# Minibinder variants against an FMN-dependent NADH:quinone oxidoreductase

The target was an FMN-dependent NADH:quinone oxidoreductase from Halocynthiibacter, possibly a single domain of it.

Target sequence: MTTKVLRIDASARTQNSVSRDLADHAVSLIPDAEVTSRDIGQGLPHINETWVGATFTPPESRTEAQSEALALSDEILQEVQDADTIVISTPIYNFNIPSTLKAWIDQIGRAGVAFKYTENGPVGLLEDKRVVIALASGGTDIGSNVDFATDYLRFIFGFVGIKDVHFVLAKGDDNAEAHETLASLLGDRIAA

Starting binder sequence: ETFSDGQYLRAVVRREPDGSNILYYALKNGDKLKVVAWDLKEEKVVDSEIMTEEEFTKRYLNQ

All structures and binding outcomes here were computed, and none was measured experimentally.

## Q to V at position 7 and F to Y at position 56

Binder loop residue Q7 packed on target Y117 and hydrogen-bonded to its backbone, while the binder's helical F56 had no steady target contact. The variant was predicted to bind more tightly than the starting design and became the template.

The pose shifted: V7 packed on target A111, and binder Y8 reached target F56, T57 and P58. Binder Y56 made no steady contact. A small nonpolar residue at position 7 plausibly suited this hydrophobic surface, although the two mutations were not separated.

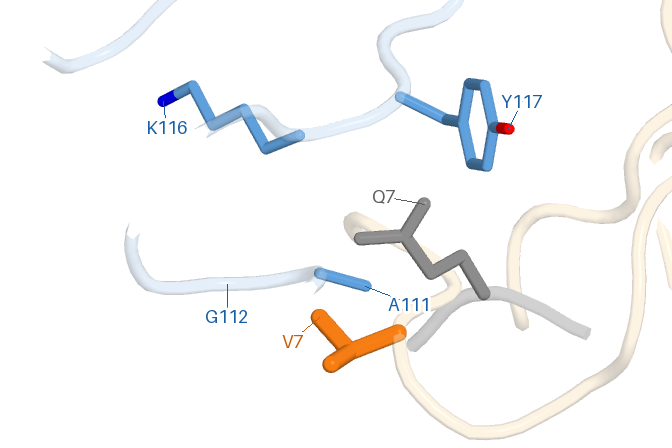
Q to V at position 7 with target A111, G112, K116 and Y117, showing the old side chain in gray, the new in orange and target residues in blue. Dashes in these pictures mark polar contacts in a single prediction; only those that persist from model to model count as bonds in the text.

## V to I at position 36 and T to I at position 57

Binder V36, on the third strand, grazed target T118 and E119; the binder's helical T57 had no steady contact. According to the model, these mutations increased binding, and the variant became the template.

I36 packed on target E119, while I57 stayed off the interface. Binder Y8 lost its contacts, but binder D5 met target T118, V7 met target F56, and G6 formed a backbone-to-backbone hydrogen bond with target Y117. Better seating of this loop may explain the gain, which could not be assigned to either mutation.

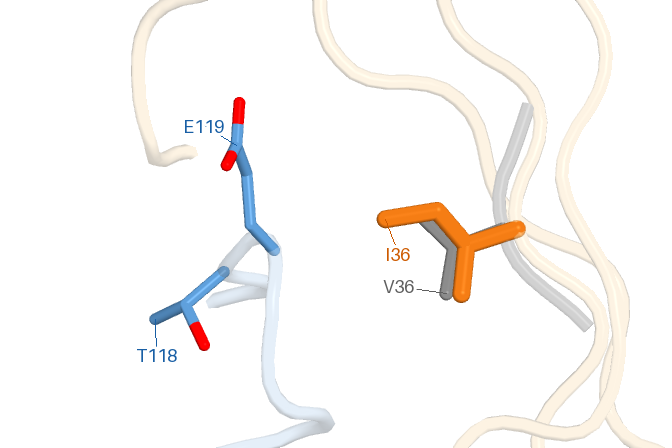
V to I at position 36, with target T118 and E119.

## D to E at position 31

Binder loop residue D31 had no steady target contact. The mutation left an about equally good binder in the prediction, and the template was kept. E31 also lay off the interface, where lengthening an acidic side chain probably mattered little.

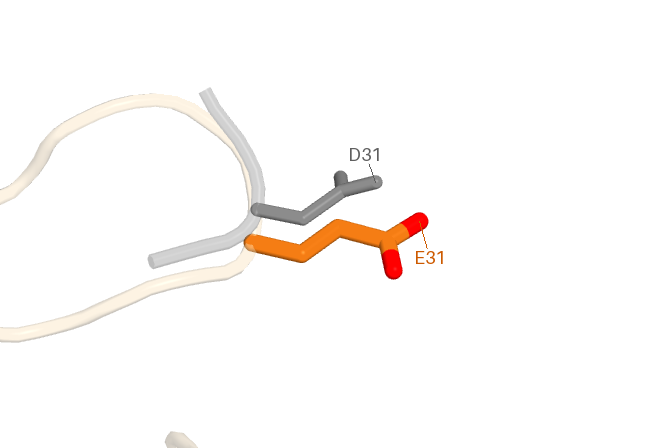
D to E at position 31, with no target residue near enough to draw.

## N to D at position 21

Binder N21, on the second strand, made no lasting contact with the target. Predicted affinity was neither appreciably gained nor lost, so the template stood. D21 made no contact either, and its charge was apparently tolerated.

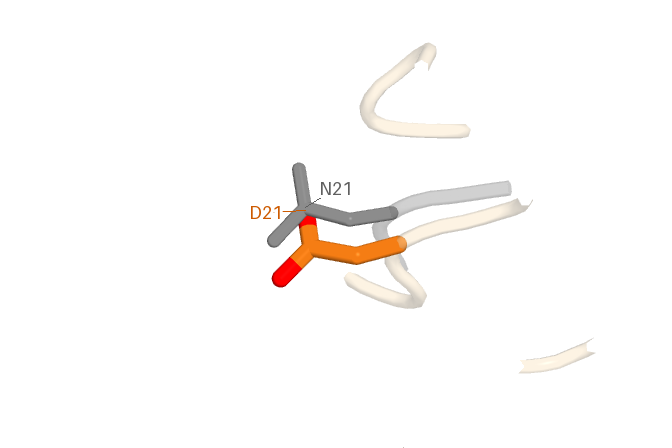
N to D at position 21, with no target residue close enough to show.

## A to V at position 11

Binder loop residue A11 packed on target Y117. With valine in place, predicted binding fell sharply, and the mutation was dropped.

V11 still touched Y117, but binder V7 lost target F56, A111 and F115. The branched side chain probably needed more room than alanine and displaced the neighboring loop.

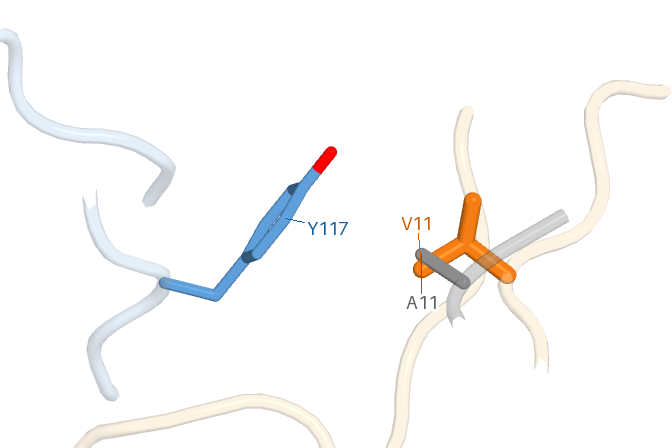
A to V at position 11, with target Y117.

## Y to S at position 25

Binder Y25, on the second strand, packed on target Y117, T118 and G121 and hydrogen-bonded to the backbone of T118 and G121. The variant was predicted to bind far more loosely than the template and was discarded.

S25 retained only Y117. The pose shifted, and binder D5, G6 and V7 lost their contacts with target T118, Y117 and F56, respectively. Serine has a hydroxyl, but evidently lacked the reach and packing surface of tyrosine.

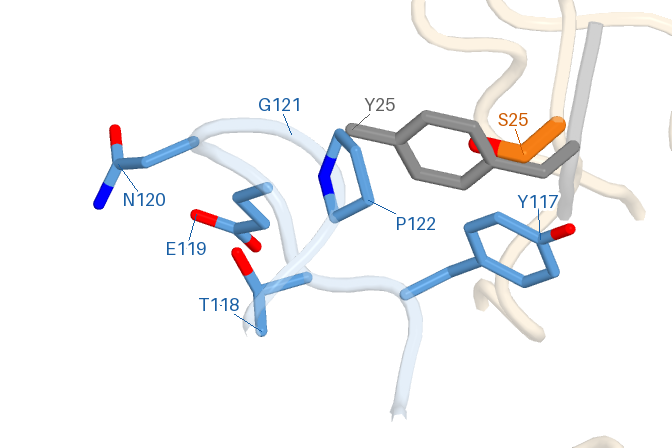
Y to S at position 25, with target residues Y117 through P122.

## L to A at position 23

Binder L23, also on the second strand, packed on target P122. The model indicated that the mutation decreased binding, and leucine was retained. A23 had no steady contact, presumably because a methyl group was too short to reach the nonpolar proline ring.

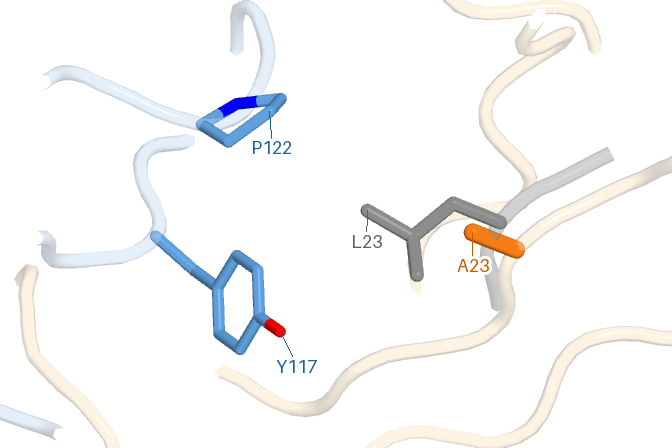
L to A at position 23, with target Y117 and P122.

## L to I at position 9 and L to E at position 40

In the binder's loops, L9 brushed target F56 and L40 brushed target F155. The mutations left a much weaker predicted binder and were not kept.

I9 packed on target F56 and A111, while E40 made no steady contact. Binder V7 lost target F56 and F115, and D5 lost target T118. Isoleucine may have competed with V7 for the same surface, or glutamate may have been unsuitable near F155.

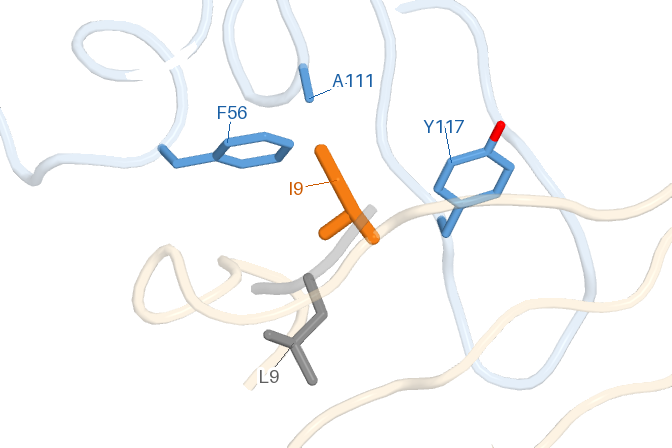
L to I at position 9, with target F56, A111 and Y117.

## V to I at position 7 and L to Q at position 23

Binder V7 packed on target F56, A111, F115, K116 and Y117, and binder L23 on target P122. As a result of the mutations, much predicted affinity was lost, and the template was unchanged.

I7 kept only F56, while Q23 left P122 to pack on and hydrogen-bond with Y117. Binder D5 lost target T118, and the G6 backbone bond disappeared. Isoleucine may have been too large for the valine site, although replacing L23 had already been unfavorable with alanine.

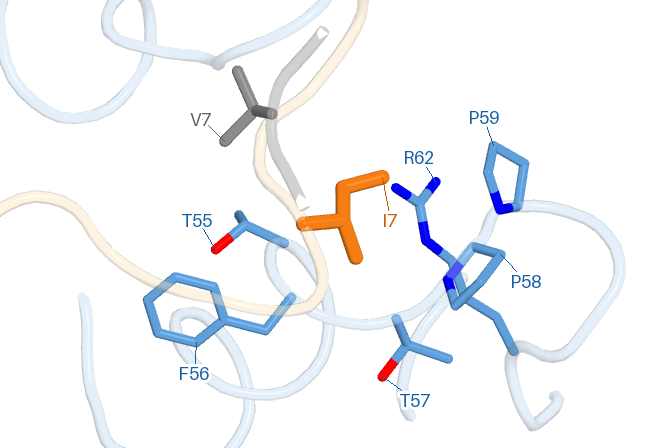
V to I at position 7, with the old binder laid onto the new pose and target T55, F56, T57, P58, P59 and R62 drawn.

## K to R at position 34 and I to Y at position 36

On the binder's third strand, K34 formed a salt bridge with target E119, and I36 packed on the same residue. With both mutations in place, modelled binding dropped steeply, and neither was carried forward.

R34 kept the positive charge but not the salt bridge, while Y36 still packed on E119. The pose shifted, costing contacts at binder D5, G6 and V7. One or both larger side chains may have fitted poorly around E119.

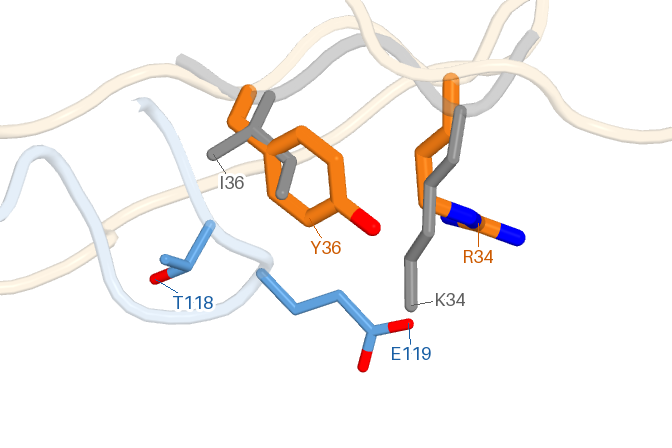
K to R at position 34 and I to Y at position 36, with target T118 and E119.

## L to F at position 9 and L to A at position 27

Binder L9 lightly touched target F56, and L27, on the second strand, packed on target Y117, T118 and E119. The variant was computed to bind far less tightly than the template and was set aside.

Neither new residue made a steady contact. In a shifted pose, binder F3 took up the target residues that L27 had covered, while D5, G6 and V7 lost contacts. Removing the leucine's packing was a plausible cause, though F9 may have contributed.

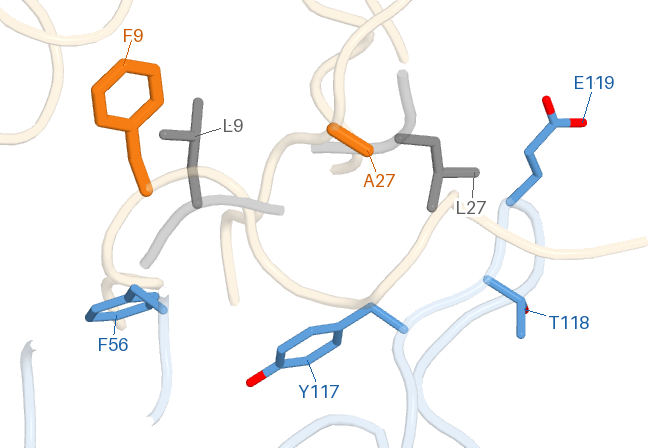
L to F at position 9 and L to A at position 27, with target F56, Y117, T118 and E119.

## V to N at position 7 and S to R at position 20

Binder V7 lay against target F56, A111 and F115 through Y117; S20, on the second strand, had no steady contact. According to the model, the mutations decreased binding, so the template remained.

N7 touched only Y117, and R20 stayed off the interface. A polar amide probably suited this largely nonpolar site poorly, although an indirect effect of R20 was not excluded.

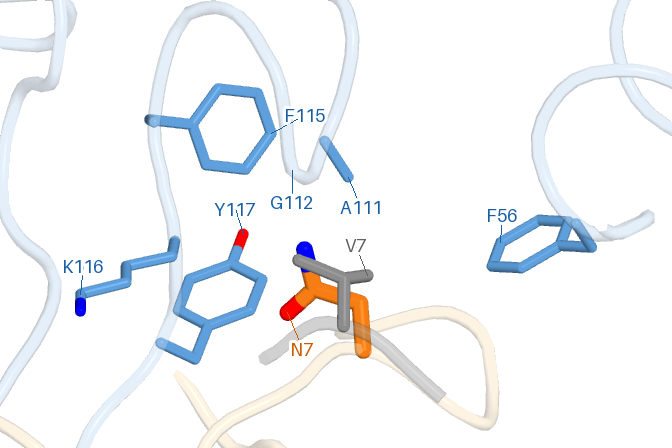
V to N at position 7, with target F56, A111, G112, F115, K116 and Y117.

## S to P at position 4

Binder loop residue S4 had no steady target contact. The mutation produced a stronger predicted binder, which became the template.

P4 made no steady contact either, so direct contacts did not explain the gain. Proline restricts backbone motion and may have steadied the adjacent binding segment, D5 through V7.

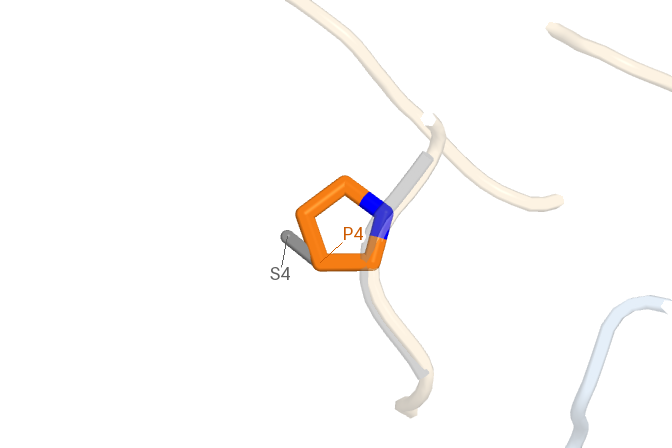
S to P at position 4, with no target residue within drawing distance.

## V to Q at position 7 and L to A at position 9

Binder V7 packed on target F56, A111 and F115 through Y117, while L9 grazed F56. The mutations caused a large loss of predicted affinity and were rejected.

Q7, the starting residue, touched only Y117, and A9 had no steady contact. Binder Y25 gained packing on target T118, but D5 lost both T118 and its salt bridge with target K116. Reduced nonpolar packing at either mutated position may have loosened the loop.

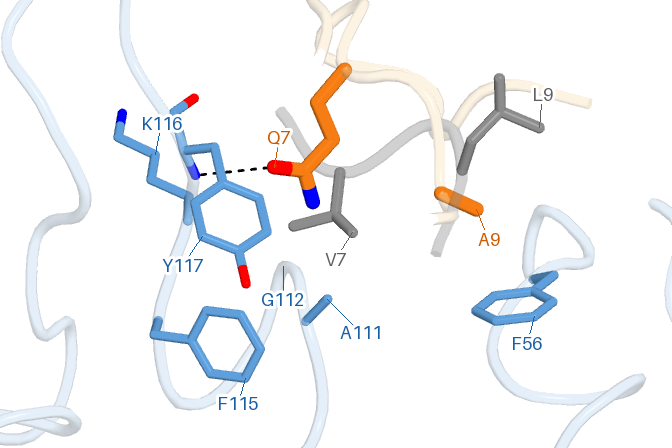
V to Q at position 7 and L to A at position 9, with target F56, A111, G112, F115, K116 and Y117.

## D to E at position 5 and Y to V at position 25

Binder D5 packed on target K116 and T118 and formed a salt bridge with K116. Binder Y25 packed on target Y117 and G121 and hydrogen-bonded to the T118 and G121 backbone. With the mutations in place, predicted binding fell markedly, and the template was retained.

E5 had no steady contact, and V25 touched only Y117. Binder Y8 gained target F56 and Y117, while V7 lost F56, A111 and F115. As with serine, loss of the tyrosine's ring and hydrogen bonds probably mattered, and the longer acid may have added to the damage.

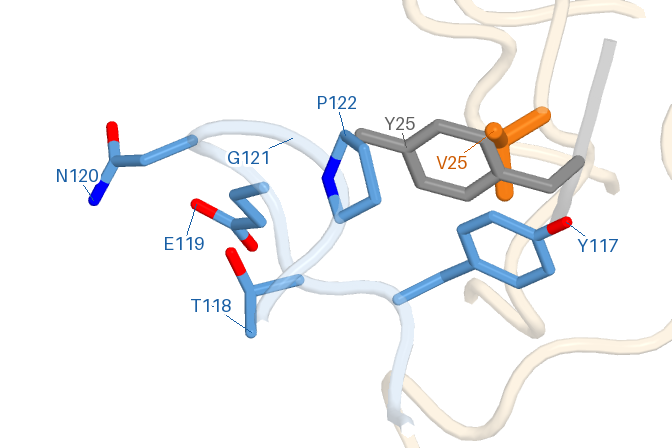
Y to V at position 25, with target residues Y117 through P122.

## Final design

The best design carried P4, V7, I36, Y56 and I57. It was predicted to bind far better than the starting design, with a confidently modelled interface.

Final binder sequence: ETFPDGVYLRAVVRREPDGSNILYYALKNGDKLKVIAWDLKEEKVVDSEIMTEEEYIKRYLNQ

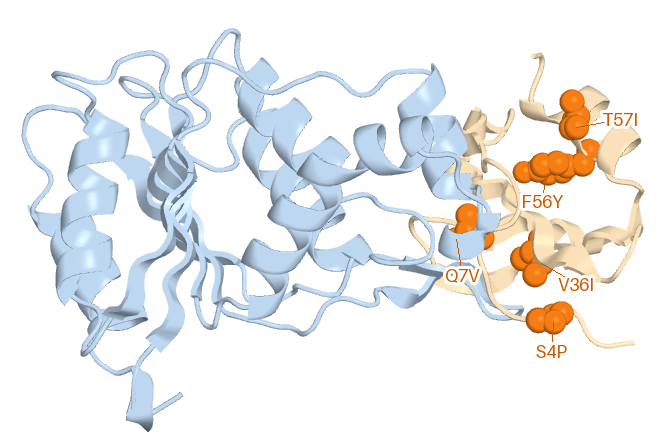
The final complex, with the target in pale blue, the binder in pale orange and side chains differing from the start as orange spheres.

## What the predictions favored

The interface centered on target F115 through P122, together with A111 and F56. The predictions favored a binder tyrosine at position 25, supplying both packing and hydrogen bonds to the target backbone, and a compact nonpolar valine at position 7. They also favored a small alanine at position 11 against target Y117 and a leucine at position 23, which reached target P122 in earlier models. Proline at position 4 helped without a steady contact.

In the final model, binder D5 and K34 paired with target K116 and E119, and G6 bonded to the Y117 backbone. Binder L27, I36, W38 and V45 covered the stretch from Y117 to P122, while R10 packed on target F56.

The predictions argued against shrinking binder positions 23 and 25 or enlarging position 11. On the less certain evidence of paired mutations, they also disfavored polar or larger residues at position 7, replacing L9, shortening L27, and bulkier residues at positions 5, 34 and 36. Even conservative substitutions were risky near the interface, and most of the large predicted losses came with disrupted contacts in the binder's D5 to V7 segment.